Mutating an antibody against an AsnC family regulator

The target is an AsnC family transcriptional regulator from Paraburkholderia, and the binder is an antibody Fv.

Target sequence: MTSQDQDPIGAAPSSLTVRAAAGQLRIIPVWQALGQHAAHAKRIRVHCSRKQDFFEMTVTFESVSPTALTDITRRLSAQPWVVAASLHTAPASPPRGDS

Starting antibody: VH: QVQLVQSGAEVKKPGASVKVSCKGSGYFSRDDDFHWVRQAPGQRLEWIGEIELLYDQTRYNQKFKGRVTLTVDISASTAYMELSSLRSEDTAVYYCARGNIYKNPMGIWGQGTLVTVSS VL: DVVMTQSPLSLPVTPGEPASISCRSSQSFNSIIIGLQLNWYLQKPGQSPQLLIYGASKRASGVPDRFSGSGSGTDFTLKISRVEAEDVGVYYCMQGFIIPLTFGQGTKVEIK

Here is the predicted structure of the unmutated complex.
């Protein structure tokens, strides 16, 4: 028995994480790379990994297609100051609230 | 979901540990996050850390790293904060706060738990 | 750590009059990005904090429209258009952008 969650809800929530060496995180270029999808950013966190001396920026989106973010993630990964960029997509919602 | 009820006040000696519970009146959702914040007498609010359920990420204020552990038991609708190696400077009211990473930021707070550390 | 500085620290008010509280961030990465996670809380006497404003200017559910927030650059403002007796307490701004999340010192609002 499979619930129907194929419309906008089927665009699973997504998080984009960009890691740079300490002092090299370019927050504004990340924001600009999001383009029109920046308006759908709901949560932003920046933190430093003290042990490894990295800065990470994580942007969490409501209702943005992972496909739209995949290209942005790949473009960010290609920038010389980016150590890593990854896209994390939450699992598709289970059948409605009857779990 | 409207309330968070925390465990009762604790009196501890230096070097001990404390574990504060924070029970929700409704079910937790995977898109909830939980924060812990403390307030020592006469001082500002101080953020301890957060646990984000959707991606199982925990982030700590480095001031407390090594001494604090945040957990959530989803089936029990309860968040926990454990603080070890207590010092007198840890005397404070400890709050849990619940947010939703997409809609409602940290907007629901527990009633607070007074932890007193004295020799 | 990002230091959030509030002014004034003490604000005696007359009921019915406006009040204004400022909050300044020590970091200036981008005012739009910082403002997305700039929140205001009220801690009434003997109570836990309650969310008033999030995203610099959005009122939380159930918060009266006499509360408003604004900001640009590193400077943010909470305004109460007409202070009521129930508005007394300590107001805190908080930045939710850079870990650790940090609060201002608080502004104690009291009826004079």
């Amino acid at each position: 028995m499979t619930s129907q969650d194929q419309d906008p809800i089927g665009a699973a929530p997504s998080s984009l994480t960009v890691r740079a060496a300490a002092g090299q995180l370019r927050i504004i270029p990340v924001w600009q790379a999001l383009g029109q999808h920046a308006a759908h950013a709901k949560r932003i966190r920046v933190h430093c990994s003290r042990k490894q001396d990295f800065f990470e920026m994580t942007v969490t989106f409501e209702s943005v297609s992972p496909t739209a973010l995949t290209d942005i993630t790949r473009r960010l990964s290609a920038q010389p100051w980016v150590v890593a960029a990854s896209l994390h997509t939450a699992p598709a919602s289970p059948p409605r609230g009857d779990s | 979901q409207v309330q968070l009820v925390q465990s009762g006040a604790e009196v501890k000696k230096p070097g001990a540990s404390v574990k504060v519970s924070c029970k929700g009146s409704g079910y937790f959702s995977r898109d909830d996050d939980f924060h812990w914040v403390r307030q020592a007498p006469g001082q500002r609010l101080e953020w301890i850390g957060e646990i984000e359920l959707l991606y199982d990420q925990t982030r700590y204020n480095q001031k407390f790293k090594g001494r604090v552990t945040l957990t959530v038991d989803i089936s029990a609708s309860t968040a926990y904060m454990e603080l070890s190696s207590l010092r007198s400077e840890d005397t404070a009211v400890y709050y849990c706060a619940r947010g939703n990473i997409y809609k409602n930021p940290m907007g629901i707070w527990g009633q607070g738990t007074l932890v007193t550390v004295s020799s | 750590d990002v230091v959030m500085t509030q002014s004034p620290l003490s604000l005696p008010v007359t009921p019915g009059e406006p009040a204004s509280i400022s909050c300044r961030s020590s970091q200036s990465f981008n005012s739009i990005i910082i403002g997305l996670q700039l929140n205001w809380y009220l801690q009434k006497p003997g109570q836990s904090p309650q969310l008033l404003i999030y995203g610099a200017s959005k009122r939380a559910s159930g918060v009266p429209d006499r509360f408003s927030g604004s900001g640009s650059g590193t400077d943010f403002t909470l305004k109460i258009s007409r202070v009521e007796a129930e508005d007394v307490g300590v107001y805190y701004c908080m930045q939710g952008f850079i870990i650790p999340l940090t609060f201002g010192q608080g502004t104690k609002v009291e009826i004079k």

Antibody residues carry H: or L: for the heavy or light chain and are numbered sequentially along each; target residues have no prefix. The site centres on a strand bearing Arg43 and Arg45. Initially, H:Asp33, H:Glu50 and H:Glu52 form salt bridges here, while the light chain hydrogen bonds to the backbone of Ile44 and Val46. CDR-L1 covers the helical residues Ile27, Ile28 and Trp31, and CDR-H2 meets a patch around Pro13, His88 and Ala90. All structures and binding outcomes here are predictions, with no affinity measurements behind them.

The starting antibody serves as the current lead. Adding H:Glu50Gln + H:Arg59Asp + L:Phe29Val makes predicted binding far weaker. H:Glu50 pairs with Arg43 and Arg45, and neutralising it may cost more than is gained by removing the repulsive H:Arg59. Valine also offers less surface to Ile27. No reliable complex emerges to check these ideas.

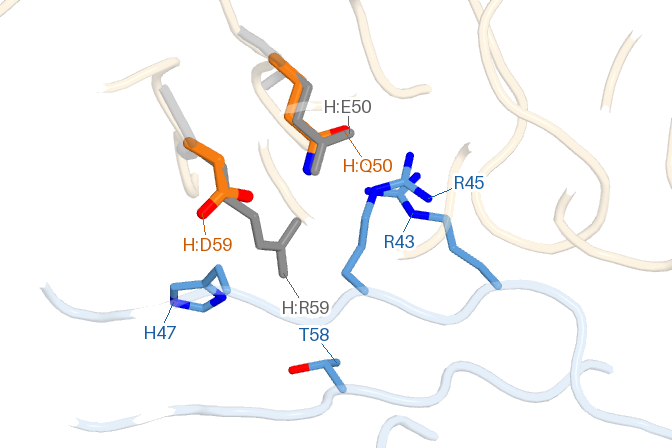
H:Arg59Asp and H:Glu50Gln are overlaid on the earlier pose near Arg43 and Arg45, with old side chains gray, new ones orange and target residues blue. In every panel, a dashed line is a polar contact in that particular model; the text counts only contacts that most of the models share.

The design L:Phe29Ile + L:Ile99His is predicted to bind much worse. L:Ile99 lies against Arg45 and bonds backbone to backbone with Val46. A polar ring may fit poorly there, and L:Phe29's contact with Ile27 is also at risk, but the new arrangement is uncertain.

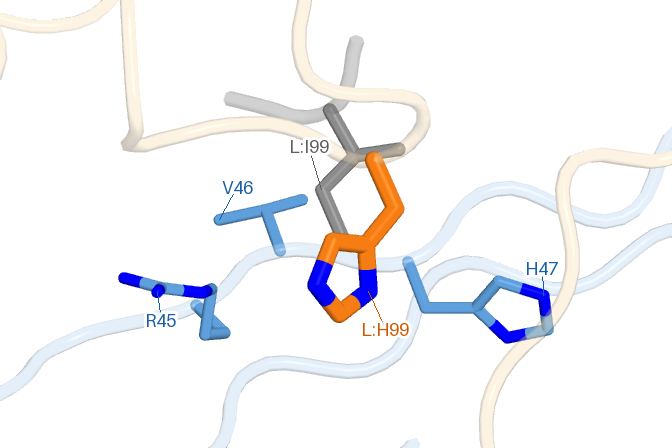
L:Ile99His is shown beside Arg45, Val46 and His47.

H:Glu50Arg + H:Tyr55Val is predicted to diminish binding sharply, leaving no dependable pose. A positive charge replaces the acid facing Arg43 and Arg45, probably turning attraction into repulsion. Valine also removes the ring that covers Ser15, His88 and Ala90.

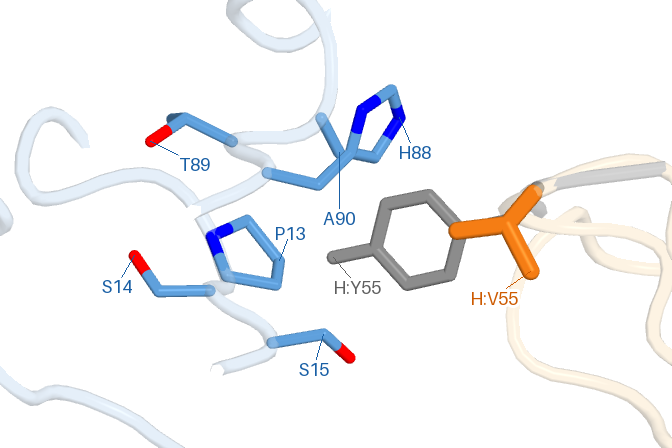
H:Tyr55Val is overlaid on the earlier pose near Pro13, Ser15, His88 and Ala90.

With H:Ile101Glu + H:Tyr102His + L:Gly96Tyr, predicted binding is far weaker. The heavy-chain mutations alter residues resting on Arg43, Pro13 and Glu62. The backbone of L:Gly96 hydrogen bonds to Arg45, so tyrosine may crowd a close approach, though the antibody cannot be placed reliably.

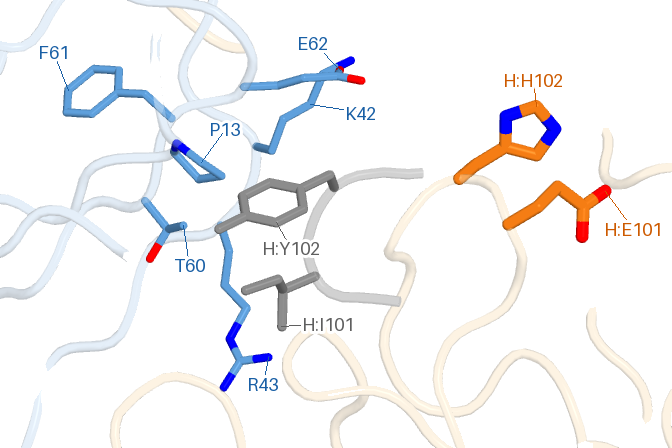
H:Tyr102His and H:Ile101Glu are overlaid on the earlier pose near Pro13, Arg43 and Glu62.

H:Tyr55Phe + L:Ile98Val is predicted to boost binding greatly and becomes the current lead. Phenylalanine gives up tyrosine's hydrogen bond to the Pro13 backbone but extends its packing to Pro13 and Ser14. Elsewhere, H:Arg30 gains a hydrogen bond to the Pro91 backbone and L:Gln37 loses its bond to Arg45. Position L:98 only grazes Val46 before and after, so a better-seated ring is the likelier cause, although the mutations are not tested separately.

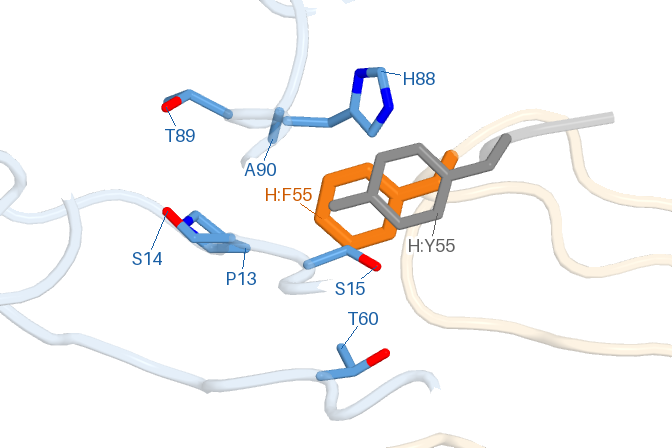
H:Tyr55Phe is shown with Pro13, Ser14, Ser15, His88 and Ala90.

The design L:Gly96Met + L:Phe97Arg is predicted to bind far worse than this lead, and its pose is unresolved. L:Phe97 sits among Ile27, Ile44 and Val46, greasy surroundings that probably cannot compensate for burying a charge. Methionine, like tyrosine earlier, may obstruct the approach of L:96 to Arg45.

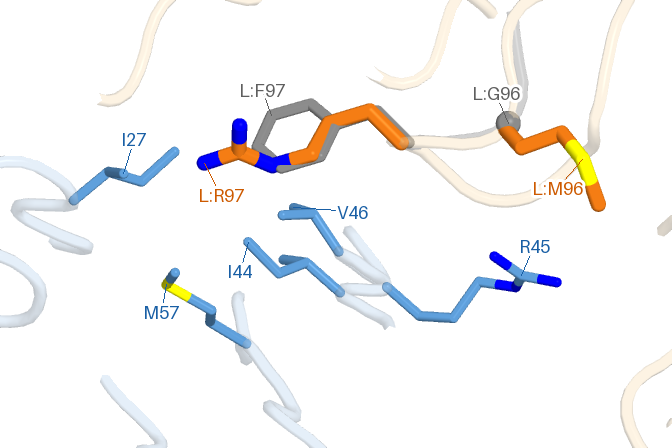
L:Phe97Arg and L:Gly96Met are overlaid on the earlier pose near Ile27, Ile44, Arg45 and Val46.

After H:Phe55Val + L:Ile34Leu, predicted binding is much weaker. The antibody shifts, and valine reaches Thr60 and makes a backbone hydrogen bond to His88, but leaves Ser15 and Ala90. H:Arg30 also releases Pro91. Position L:34 has no lasting contact either way, which suggests the lost ring matters more.

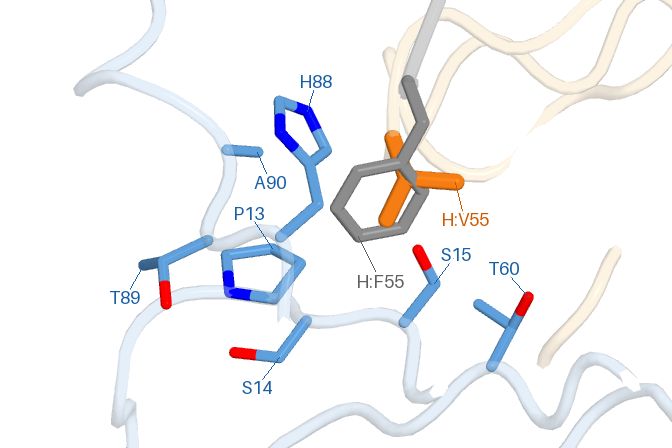
H:Phe55Val is shown with Pro13, Ser14, Thr60 and His88.

H:Arg30Lys + H:Glu50Gln + H:Ile101Phe is predicted to diminish binding severely. These residues respectively bond to Pro91, pair with Arg45 and lean on Arg43. Without a trustworthy new structure the cause stays open, but losing the H:Glu50 charge is again a suspect.

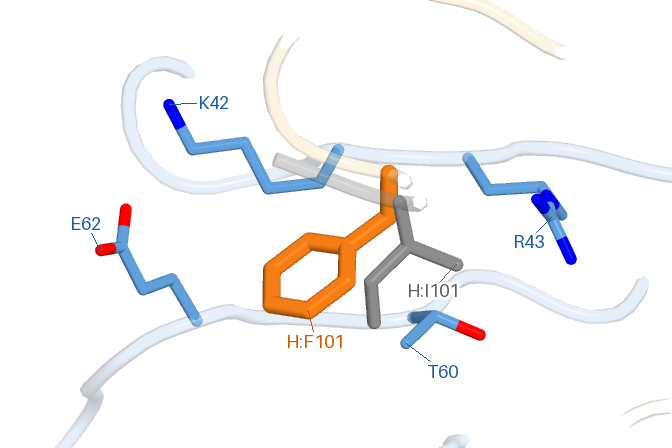
H:Ile101Phe is overlaid on the earlier pose near Lys42, Arg43, Thr60 and Glu62.

For H:Phe55Ile + L:Gln37Ile, predicted binding is far weaker. H:Ile55 merely brushes the patch that the ring covers, and L:Ile37 cannot supply glutamine's hydrogen bond to the Ile44 backbone. New contacts from H:Glu52 and H:Ile101 apparently do not compensate.

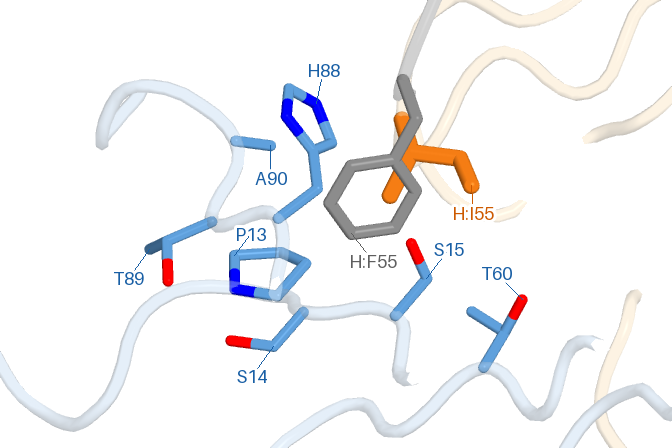
H:Phe55Ile is shown with Ser14, Ser15, His88 and Ala90.

The design H:Asn104Asp + L:Phe29Arg is predicted to bind better and takes over as the current lead. Neither position holds a stable target contact immediately before or after the change. H:Arg59 is no longer close to Arg43, perhaps easing repulsion, but CDR-H3 loses packing against Lys42 and Arg43. The contacts do not clearly explain this gain.

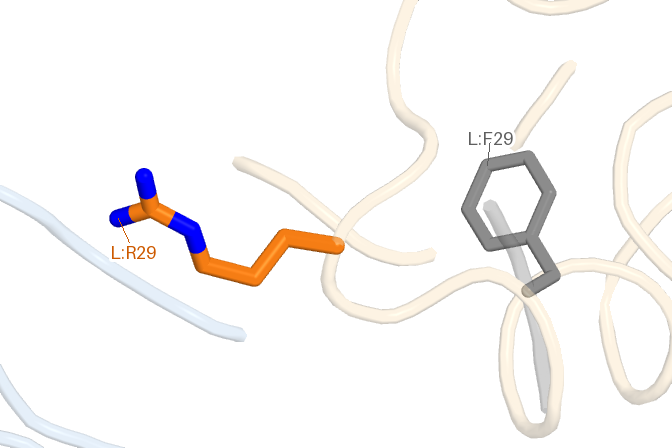
L:Phe29Arg is shown with the old binder overlaid on the new pose and no target residue near enough to draw.

H:Tyr27Gln + H:Arg59His leaves predicted binding about the same, so the lead stays. Histidine keeps contact with Arg45 without arginine's full positive charge, while H:27 lets go of Ser99. Arg43 trades a salt bridge with H:Glu52 for one with H:Glu50. These effects may cancel, or each may be small.

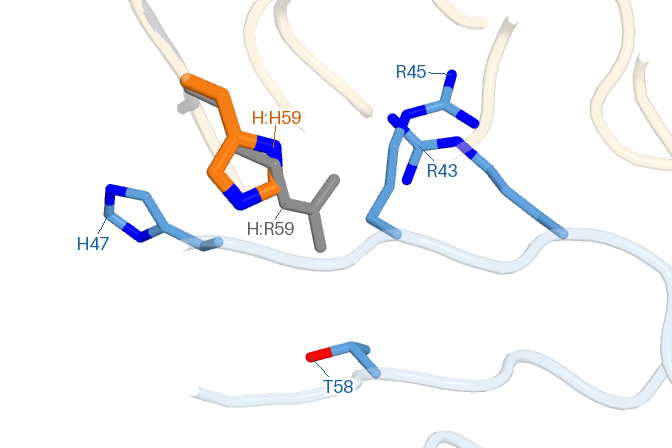
H:Arg59His is shown with Arg43, Arg45, His47 and Thr58.

With H:Phe28Ser + H:Arg30Ile, the antibody is predicted to bind worse. Position H:28 makes no persistent contact, and H:30 exchanges a glancing touch on Pro91 for one on Ser93. Such small differences explain little; an effect on the shape of CDR-H1 is possible.

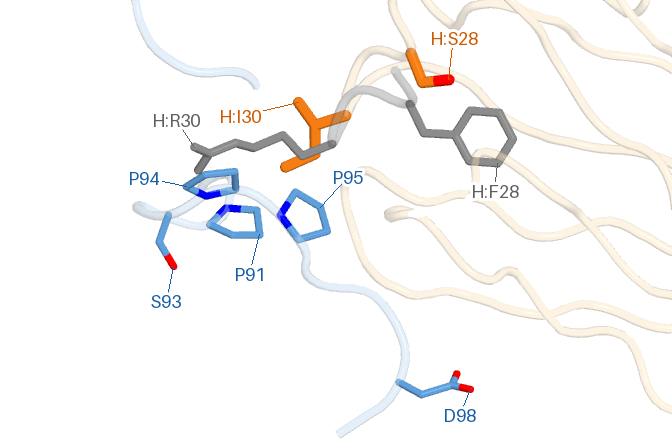
H:Arg30Ile and H:Phe28Ser are shown with Pro91, Ser93 and Pro94.

H:Gln57Ile + L:Leu36Arg + L:Gln37Ser is predicted to diminish binding. L:Arg36 stays against Trp31 and adds a hydrogen bond to the Ala41 backbone, while H:57 remains disengaged. Serine seems too short to replace L:Gln37, whose packing against Arg43 and Ile44 disappears along with its bond to the Ile44 backbone.

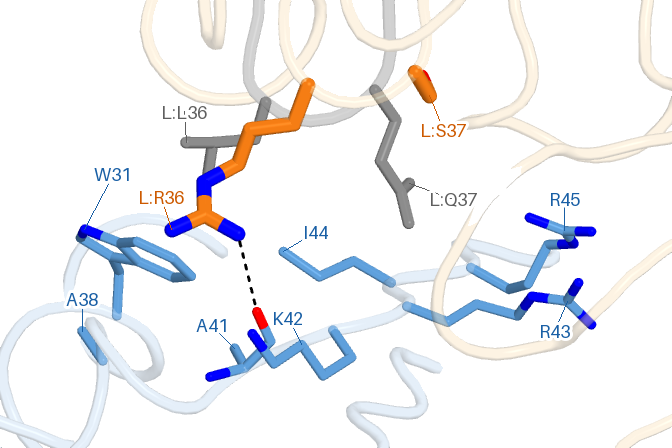
L:Leu36Arg and L:Gln37Ser are shown with Trp31, Ala41, Arg43 and Ile44.

After H:Phe55Tyr + L:Phe97Leu, predicted binding is much weaker. Tyrosine hydrogen bonds to the backbone of Pro13 and His88 but loses packing against Pro13, Ser14 and Thr89. Leucine keeps Ile44 and Val46 but misses Ile27. Either loss could matter, and added hydrogen bonds need not help, because polar groups must shed water to form them.

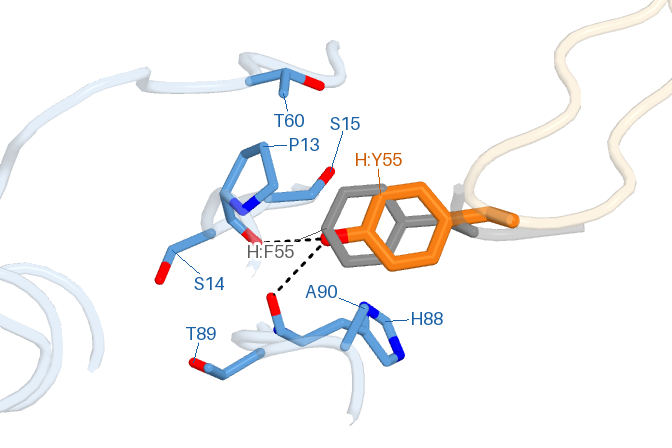
H:Phe55Tyr is shown with Pro13, Ser14, His88 and Thr89.

The design H:Phe55Ile + H:Tyr102Ser is predicted to bind worse. The pose moves, and isoleucine retains only Ser15 from the ring's broad footprint, again suggesting that a branched side chain cannot cover this patch. H:Tyr102 only skims Pro13 and Glu62, so serine has little direct contact to lose.

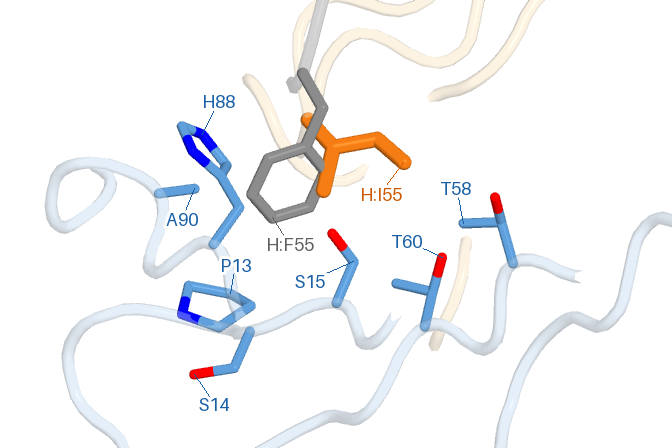
H:Phe55Ile is shown with Pro13, Ser15, Thr60 and His88.

H:Asp31Leu + H:Leu54Gln + L:Gln37Arg makes predicted binding far weaker, with no credible pose. H:Asp31 has no regular target partner, but H:Leu54 provides nonpolar contact with Pro13 and Ala90. Glutamine may suit that surface poorly, and L:Arg37 would put a positive charge beside Arg43.

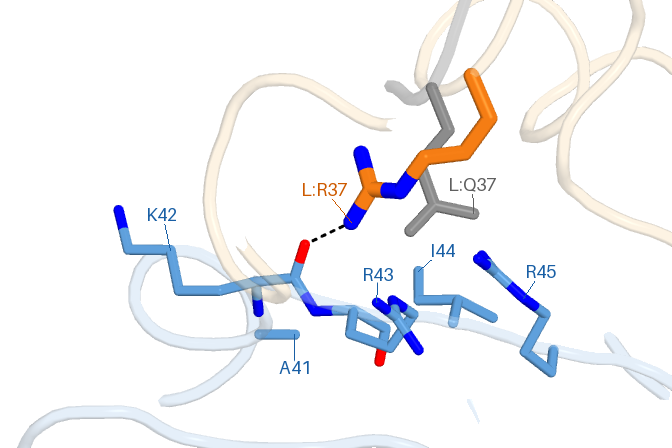
L:Gln37Arg is shown with Lys42, Arg43, Ile44 and Arg45.

H:Tyr102Phe + L:Asn30Phe + L:Phe97Leu is predicted to boost binding and becomes the current lead. H:Phe102 settles against Pro13, Lys42, Thr60 and Glu62, where tyrosine makes only slight contact. Whereas L:Asn30 touches Ile27 alone, L:Phe30 also reaches Leu25, Val46, Cys48 and the target's own Phe55. H:Glu50 regains its salt bridge with Arg43. L:Leu97 again loses Ile27, but the new ring at L:30 may compensate, which could help explain why the same leucine appears in designs with opposite outcomes.

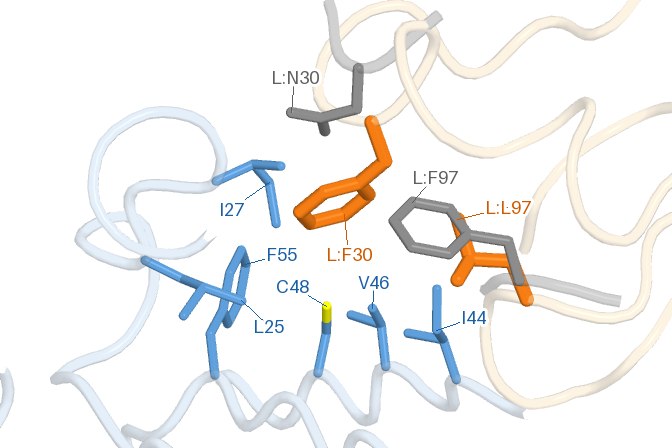
L:Phe97Leu and L:Asn30Phe are shown with the target's Leu25, Ile27, Val46, Cys48 and Phe55.

This design is the best overall and is predicted to bind far better than the start. It carries H:Tyr55Phe + H:Tyr102Phe + H:Asn104Asp + L:Phe29Arg + L:Asn30Phe + L:Phe97Leu + L:Ile98Val.

Final antibody: VH: QVQLVQSGAEVKKPGASVKVSCKGSGYFSRDDDFHWVRQAPGQRLEWIGEIELLFDQTRYNQKFKGRVTLTVDISASTAYMELSSLRSEDTAVYYCARGNIFKDPMGIWGQGTLVTVSS VL: DVVMTQSPLSLPVTPGEPASISCRSSQSRFSIIIGLQLNWYLQKPGQSPQLLIYGASKRASGVPDRFSGSGSGTDFTLKISRVEAEDVGVYYCMQGLVIPLTFGQGTKVEIK

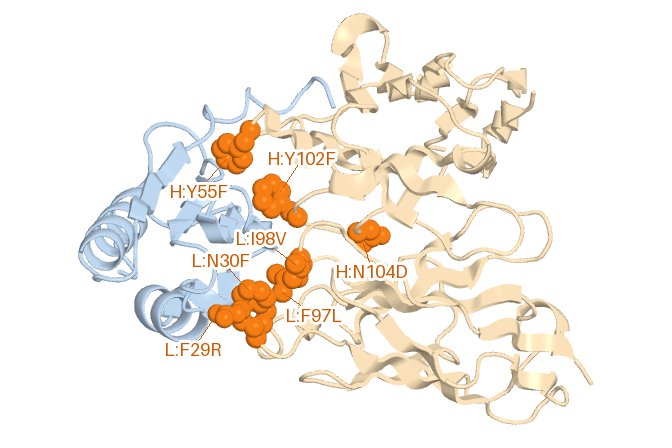
The final complex is shown with the target pale blue, the binder pale orange and side chains that differ from the start as orange spheres.

The predictions favor an acidic centre, with H:Asp33, H:Glu50 and H:Glu52 facing the Arg43 and Arg45 strand. They also favor holding that strand through the side chain of L:Gln37 and the backbones of L:Gly96, L:Leu97 and L:Ile99. Around this centre they favor nonpolar packing: H:Leu54 and H:Phe55 over Pro13 and Ala90, H:Phe102 near Thr60, L:Phe30 among Leu25, Ile27 and Val46, and L:Ile33 and L:Leu36 against Trp31.

They disfavor removing the acid at H:50, replacing phenylalanine at H:55 with tyrosine or a branched residue, replacing L:Gln37, enlarging L:Gly96, and putting polar or charged side chains at H:54, L:97 or L:99. Because every design combines mutations, each of these preferences remains an inference.